# Designing a minibinder against a winged helix-turn-helix protein

The surface this binder covers is made of helices and their neighboring loops, with tryptophans and a valine lying among polar and positively charged side chains. It belongs to a winged helix-turn-helix domain-containing protein from an unclassified Nocardioides, and the sequence shown may be a single domain.

Target: MIEVQDIRLDPISRRTWRGSEEVNLSRKEFDLVHALMARAGEIVTRDELMRDVWHTSFWTSSKTIDVHLGWVRRKLGDDSRHPRLITTIRGEGLRFETEDHTR

Starting binder, a minibinder of 91 residues: RPYEEELFNVFGEEEAREAAALFSAFYYAYRQGKSAESIERAVRRKLGGLPEEAEKKLAEIRRAIEEGNEEDIQSLIFDLSLEVLSILRAQ

Backbone model:
Amino acid sequence: MIEVQDIRLDPISRRTWRGSEEVNLSRKEFDLVHALMARAGEIVTRDELMRDVWHTSFWTSSKTIDVHLGWVRRKLGDDSRHPRLITTIRGEGLRFETEDHTR
Amino acid sequence: RPYEEELFNVFGEEEAREAAALFSAFYYAYRQGKSAESIERAVRRKLGGLPEEAEKKLAEIRRAIEEGNEEDIQSLIFDLSLEVLSILRAQ
């Protein structure tokens, strides 16, 4: 069980919660959130995500990360403009925030 | 359409329309045939063949269909659509 802020994620059962509410994530959404939460507070590069979540480094557009991120944010109650959970670090990658800095 | 807003957030207008059109075509093929084979035919119609990465994605889609996981099916078809778009734009 990994818990950061109000998000809990169980890699064994592949279940996810936001506070007390269970959230249904697709396989790719779960793998994306898991990869970020396992390294919460660190920048995970786009190349690492393509390798570790999509298992590819070549012809698949890395823009798939951004689309799946948008879906994840919506399901977890995050906001791309003022993210509390997942921050995009331009030119580098994504970071799952250990604390809500928007308040 | 469940994916349209995110496409416009990620892509320019023309690319977003192209990605949405491909997703609609492939998802429609899935809905009509309930099979990865139906999607494969639509991919072959668009590309004139079946590149290895598209074949790998179709295998993932087939497994998701067998498992009955609709969220996974939609996500994989969308990723396939982006792969196909990338190929078309490289030509």

All structures and effects on binding described here come from prediction, with no laboratory testing behind them. Each candidate makes its swaps in the template, the best design so far, and is compared with it. Swaps are always in the binder, and target residues are labelled as such.

## Candidate 1: Y3H, F11I, F78D and L82F

Q: The starting binder cannot be placed reliably on the target, so its contacts are unknown. What follows from Y3H in helix 1, F11I in the next loop, and F78D and L82F in helix 5?

A: Computed binding goes down, and the template stays. The placement remains uncertain, so no contact explains the drop.

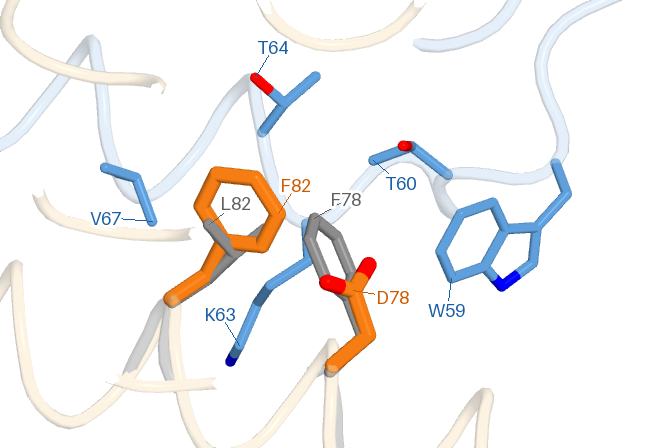
F78D and L82F by target W59, T60, K63, T64 and V67, with the old binder laid onto the new pose, old side chains gray, new ones orange and target residues blue. Throughout, dashed lines are the polar contacts of just the one model drawn; some don't hold up in repeat predictions, and the text doesn't count them.

## Candidate 2: E71N

Q: E71 in helix 5 has no established partner. What does the neutral amide of E71N do?

A: Computed binding hardly moves, and the swap is set aside. Removing this charge does not settle the binder's position.

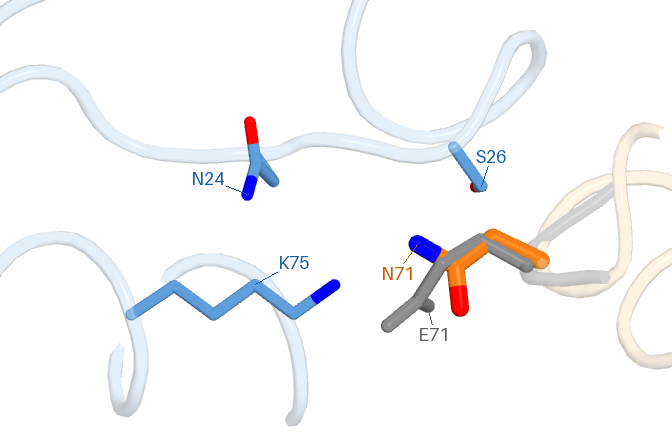
E71N with target N24, S26 and K75.

## Candidate 3: D72G and F78G

Q: D72G and F78G remove side chains from helix 5, whose contacts are still unknown. How does the binder fare?

A: Computed binding falls, so neither is kept. There is no dependable pose to inspect, but the flexibility of glycine may loosen the helix.

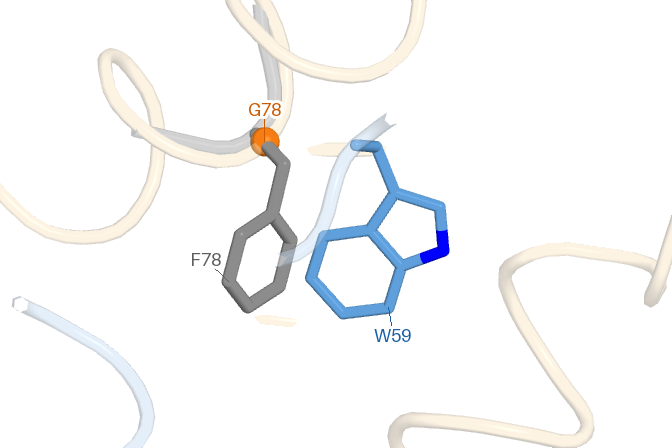
F78G near target W59, with the old binder laid onto the new pose.

## Candidate 4: D72W and E83P

Q: D72W and E83P replace acidic helix 5 residues that have no known partners. Which way does computed binding go?

A: Down, and the template is unchanged. The pose is again unresolved. Proline lacks the backbone NH that a helix uses, a possible cause, though the tryptophan could also contribute.

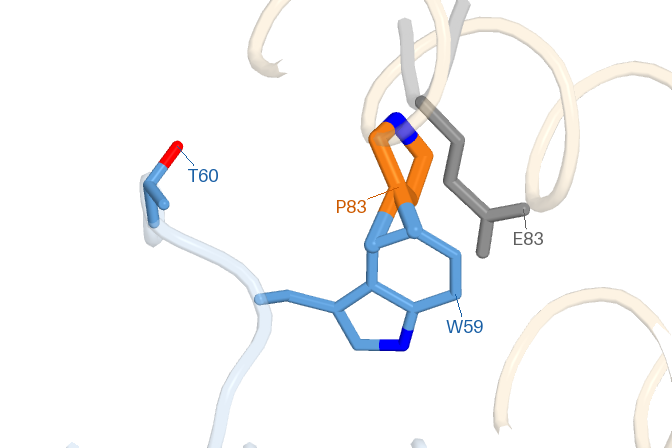
E83P with target W59 and T60.

## Candidate 5: K56R and E83F

Q: K56R keeps a positive charge in helix 4, and E83F trades an acid for an aromatic ring in helix 5. Neither old residue has a defined contact. What happens?

A: Computed binding goes up, and this becomes the template. The binder now has a credible pose, yet neither R56 nor F83 touches the target consistently, so their contacts do not explain the gain.

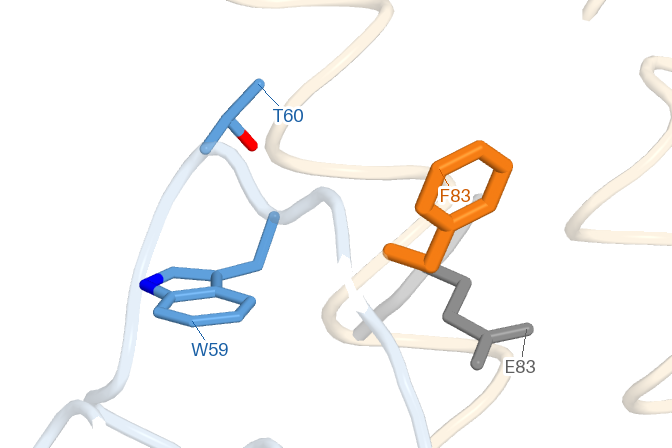
E83F with target W59 and T60.

## Candidate 6: I87V

Q: I87, late in helix 5, has no lasting contact with the target. Does shortening it with I87V matter?

A: Computed binding stays about level, and I87 is retained. Valine also makes no regular contact, which probably explains the indifference.

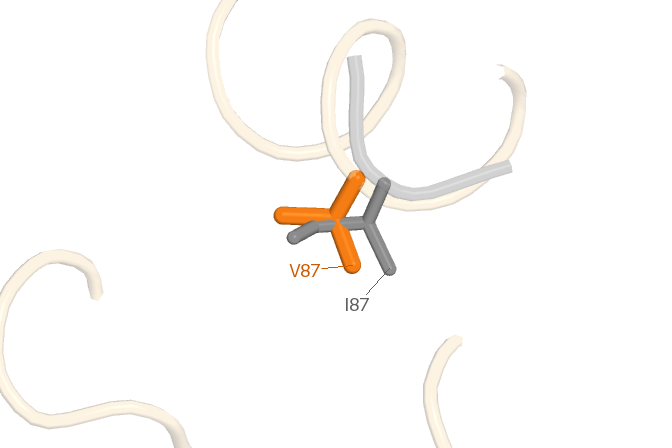
I87V, with no target residue close enough to be drawn.

## Candidate 7: E15P and E71D

Q: E15 in helix 2 forms a salt bridge with target K63. E71 hydrogen-bonds to target N24, rests on target S26 and pairs with target K75, while lying near the like charge of target E29. What do E15P and E71D do?

A: Computed binding drops sharply, and both are discarded. The pose becomes unreliable. Proline may distort helix 2, or the shorter aspartate may miss the partners of glutamate.

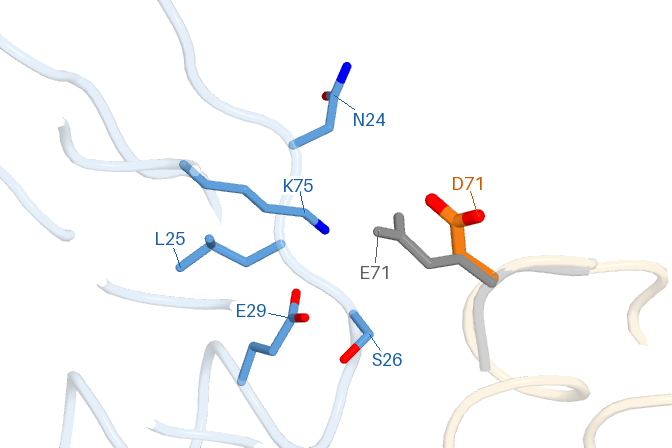
E71D among target N24, L25, S26, E29 and K75.

## Candidate 8: E6F and V10W

Q: In helix 1, E6 lies against target G70 and W71 and forms a salt bridge with target R74. V10 nestles against target K63, D66 and V67. How do the aromatic swaps E6F and V10W fare?

A: A large fall in computed binding leaves the template in place. No trustworthy pose survives. The rings may be too bulky where these helices meet, and phenylalanine cannot keep the salt bridge.

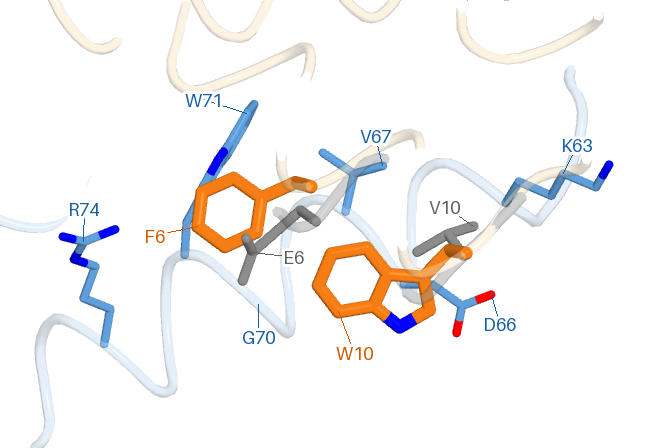
E6F and V10W facing target K63, D66, V67, G70, W71 and R74.

## Candidate 9: R1S and F78A

Q: R1, at the chain's start, has no regular partner, while F78 presses against target V67 and W71. What comes of R1S and F78A?

A: Computed binding rises greatly, and both swaps enter the template. S1 has no steady partner either, and A78 touches target W71. Binder Y3 and L82 now reach target V67, and V10 gains a backbone hydrogen bond to target K63, although the E15 salt bridge and the E71 contact with target S26 disappear.

Alanine may let the helices settle closer while staying nonpolar and helix-friendly, unlike the aspartate and glycine tried earlier. None of these swaps is tested alone, so this is an inference.

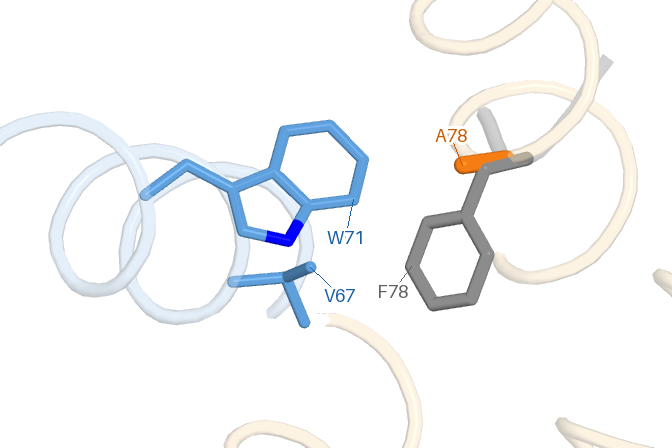
F78A beside target V67 and W71.

## Candidate 10: Y3P and A19V

Q: Y3 leans on target V67 and W71, whereas A19 in helix 2 has no persistent contact. What is the effect of Y3P with A19V?

A: Computed binding declines, and neither carries forward. P3 touches target W71 and R74 but misses target V67, and V19 finds no partner. Some contacts form elsewhere, but the E60 salt bridge to target K28 goes, as do hydrogen bonds from V10 and E71. Losing the tyrosine ring may shift how the binder sits.

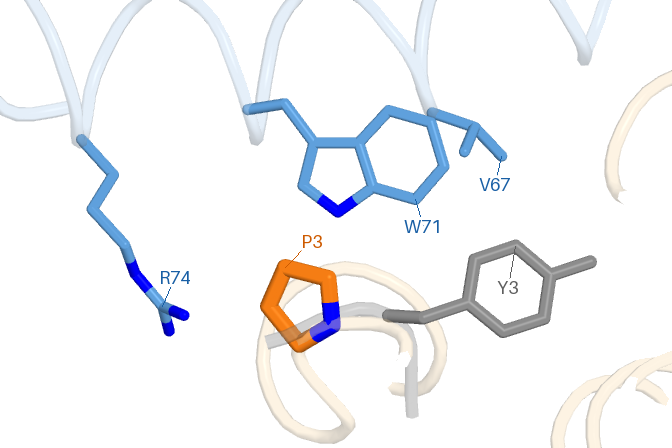
Y3P with target V67, W71 and R74.

## Candidate 11: E6P and A16G

Q: E6 now rests on target V67 and G70, and A16 in helix 2 makes no regular contact. Where do E6P and A16G take computed binding?

A: Far down, so the template holds. P6 meets target V67 and W71, and G16 has no partner. L7 reaches target V67 as Y3 leaves it, and the V10 and E71 hydrogen bonds are lost. Glycine may weaken helix 2, but the contacts do not single out either swap.

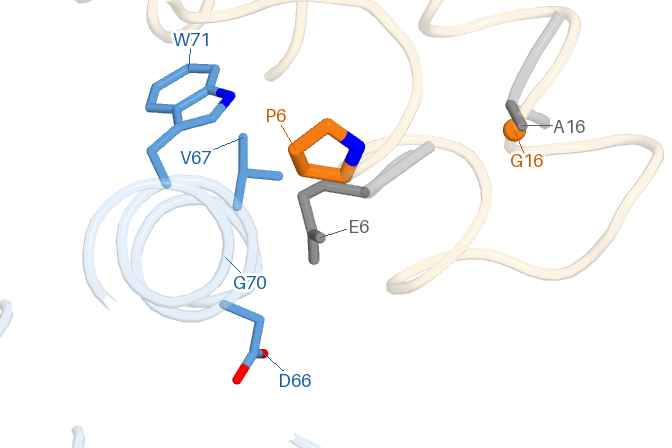
E6P and A16G, with target D66, V67, G70 and W71.

## Candidate 12: S86G

Q: S86, near the end of helix 5, hydrogen-bonds to target T60. What happens when S86G removes its side chain?

A: Computed binding improves, making this the template. G86 only grazes target T60, and L82 leaves target V67. However, F83 now lies against target F58 and forms a backbone hydrogen bond with target T60, while E53 hydrogen-bonds to target T56. Removing the side chain probably lets the binder approach this target loop more closely.

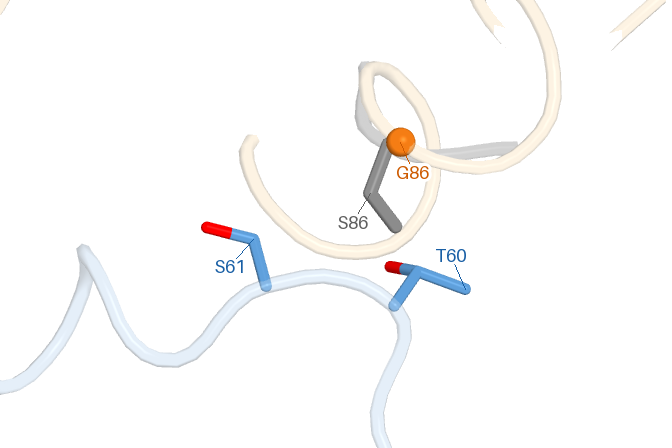
S86G next to target T60 and S61.

## Candidate 13: L7F, E71N, Q74L and L82V

Q: L7 brushes target V67. E71 bonds to target N24 and K75 but sits near the negative target E29. Q74 has no stable partner, and L82 contacts target T64. What do L7F, E71N, Q74L and L82V do together?

A: Computed binding goes up, and all four join the template. F7 settles against target V67, N71 rests on target S26, V82 keeps target T64, and L74 has no regular contact. E6 and A78 pick up contact with target W71, while Y3 loses target V67 and E5 loses a salt bridge to target R74.

Fuller nonpolar cover of the valine may help, as may relief of charge repulsion. E71N alone made little difference in an earlier template, and no single swap can be credited here.

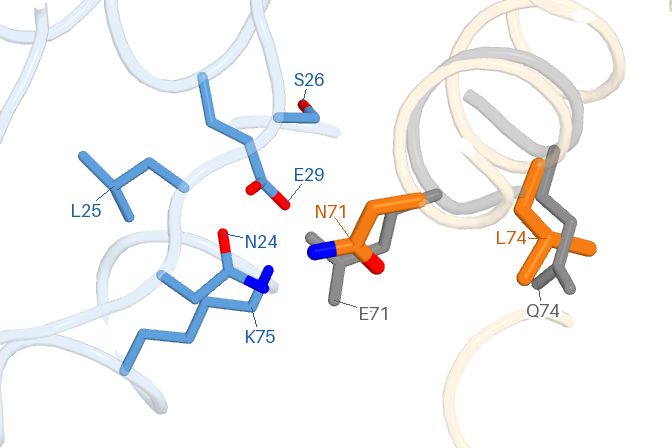
E71N and Q74L, with target N24, L25, S26, E29 and K75.

## Candidate 14: F7Q, R56W, L76W and F83M

Q: F7 covers target V67, R56 hydrogen-bonds to the backbone of target H55, L76 lies along target K28, and F83 engages target F58 and T60. What results from F7Q, R56W, L76W and F83M?

A: Computed binding plunges, and the set is dropped. Q7 touches and hydrogen-bonds to target W71, and W76 keeps target K28, but W56 merely skims target W54 and M83 skims target T60. E6 also loses its packing against the target helix. New contacts elsewhere apparently cannot offset the weaker grip on both helix and loop.

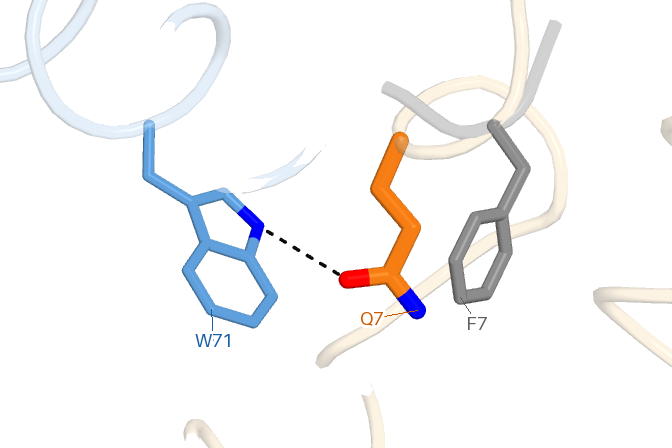
F7Q by target W71, with the old binder laid onto the new pose.

## Candidate 15: E53Q and D79Q

Q: E53 in helix 4 hydrogen-bonds to target T56, and D79 in helix 5 to target W54 and T64. How does the binder respond to E53Q and D79Q?

A: Computed binding falls steeply, so both acids stay. The binder can no longer be placed with confidence. Neutral amides are weaker hydrogen-bond acceptors than carboxylates, which may matter at either site.

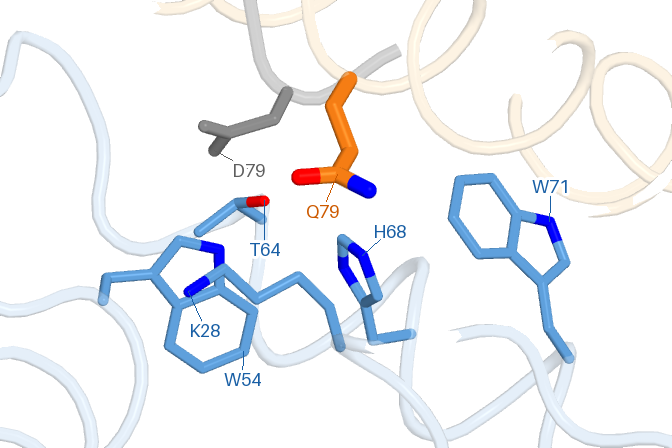
D79Q among target K28, W54, T64, H68 and W71.

## Candidate 16: E6P and A19V

Q: E6 touches target V67, G70 and W71 and pairs with target R74, while A19 has no regular partner. What do E6P and A19V do in combination?

A: Computed binding is essentially unchanged, and the template stands. P6 keeps the packing without the salt bridge, and V19 remains unengaged. Y3 gains a backbone hydrogen bond with target W71, and I87 meets target T60. The salt bridge thus seems dispensable here, and candidate 11's drop may reflect A16G or its different template.

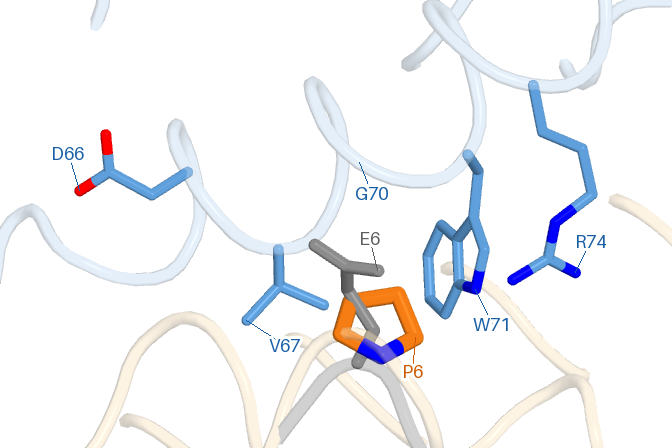
E6P with target D66, V67, G70, W71 and R74.

## Candidate 17: G86N

Q: G86 makes only glancing contact with target T60. What does adding a polar side chain with G86N do?

A: It sends computed binding down sharply, and glycine stays. N86 only brushes target T60 and S61, and the E53 and F83 contacts gained with S86G vanish. Both serine and asparagine fare worse than glycine, suggesting that a side chain here holds the target loop away.

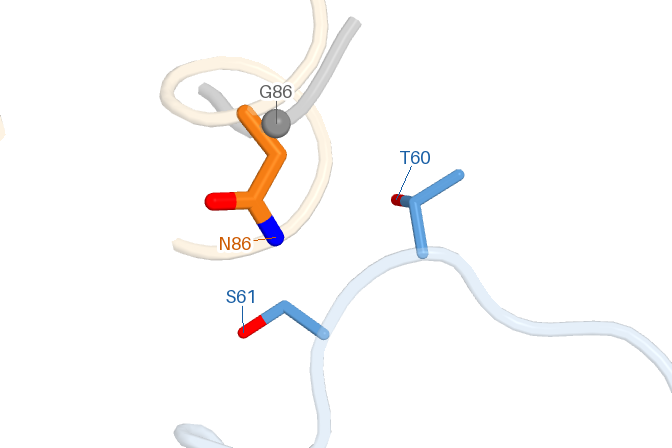
G86N next to target T60 and S61.

## Candidate 18: E6A and D79N

Q: E6 contacts target V67, G70, W71 and R74, and D79 hydrogen-bonds to target W54 and T64. What follows from E6A and D79N?

A: Computed binding goes far down, and neither is adopted. The pose is uncertain again. Since position 6 tolerates losing its charge in candidate 16, suspicion falls on D79N, although alanine may also pack less well than proline.

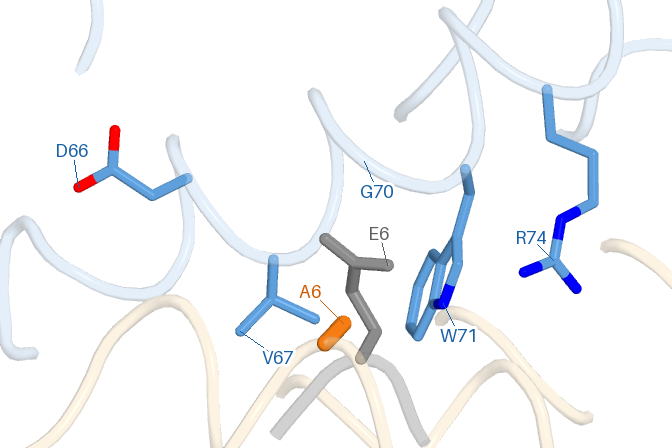
E6A with target D66, V67, G70, W71 and R74.

## Candidate 19: E53M, R56N, K57R and I87V

Q: E53 and R56 hydrogen-bond to target T56 and the target H55 backbone, respectively. K57 lightly touches target W54, and I87 grazes target T60. How do E53M, R56N, K57R and I87V fare?

A: The loss in computed binding is large, and the template stays. M53 rests on target W59, N56 has no lasting partner, and V87 still grazes target T60. R57 bonds to the target W54 backbone but sits near the positive target K28, and binder R63 nears target R27. S75, L76 and F83 lose contacts. Lost hydrogen bonds and crowded positive charges are plausible causes.

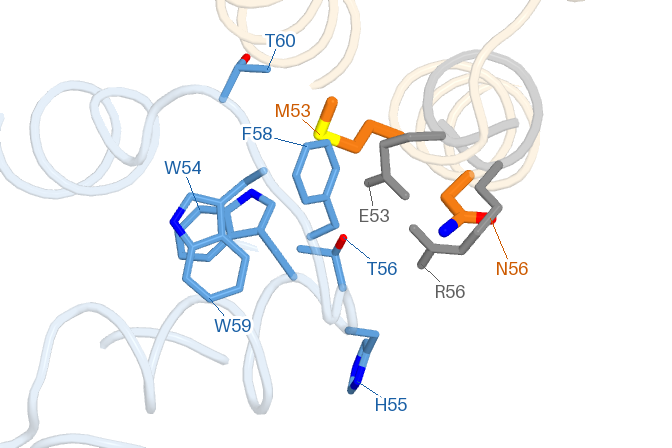
E53M and R56N with target W54, H55, T56, F58, W59 and T60.

## The best design

Candidate 13 is the best overall, carrying R1S, L7F, K56R, E71N, Q74L, F78A, L82V, E83F and S86G. Its computed binding is far above that of the start, and its interface is predicted with confidence.

Final binder: SPYEEEFFNVFGEEEAREAAALFSAFYYAYRQGKSAESIERAVRRKLGGLPEEAERKLAEIRRAIEEGNENDILSLIADLSVFVLGILRAQ

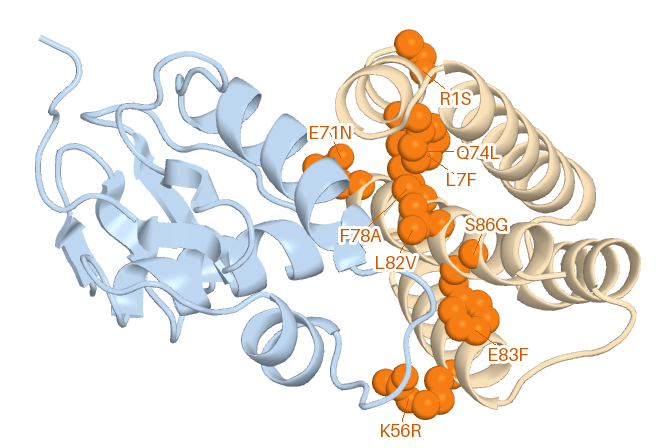
The whole final complex, with the target pale blue, the binder pale orange and side chains that differ from the start as orange spheres.

## What this target wants from a binder

The predictions favor close, largely nonpolar cover of the target helix bearing K63, V67, G70 and W71. Binder Y3, E6, F7, V10 and F11 provide it, helped by the small A78 against target W71 and V82 against target T64. At position 6, fit appears to matter more than charge.

At the target loop around F58 and T60, they favor an aromatic ring at binder position 83 and glycine at 86. The glycine has the clearest support, because single swaps test it.

Polar contacts complete the modelled interface. Binder D79 bonds to target W54 and T64, E53 to target T56, R56 to the target H55 backbone, S75 to target H68, D72 to the target R27 backbone and E60 to target K28. Binder L76 also lies along target K28, and the neutral N71 rests on target S26.

The predictions argue against serine or asparagine at binder position 86. Less certainly, since these swaps come in groups, they disfavor amides in place of D79, losing the acid at 53, bulky rings at 6 and 10 together, glycine at 16, 72 or 78, and positive charge close to target R27 and K28.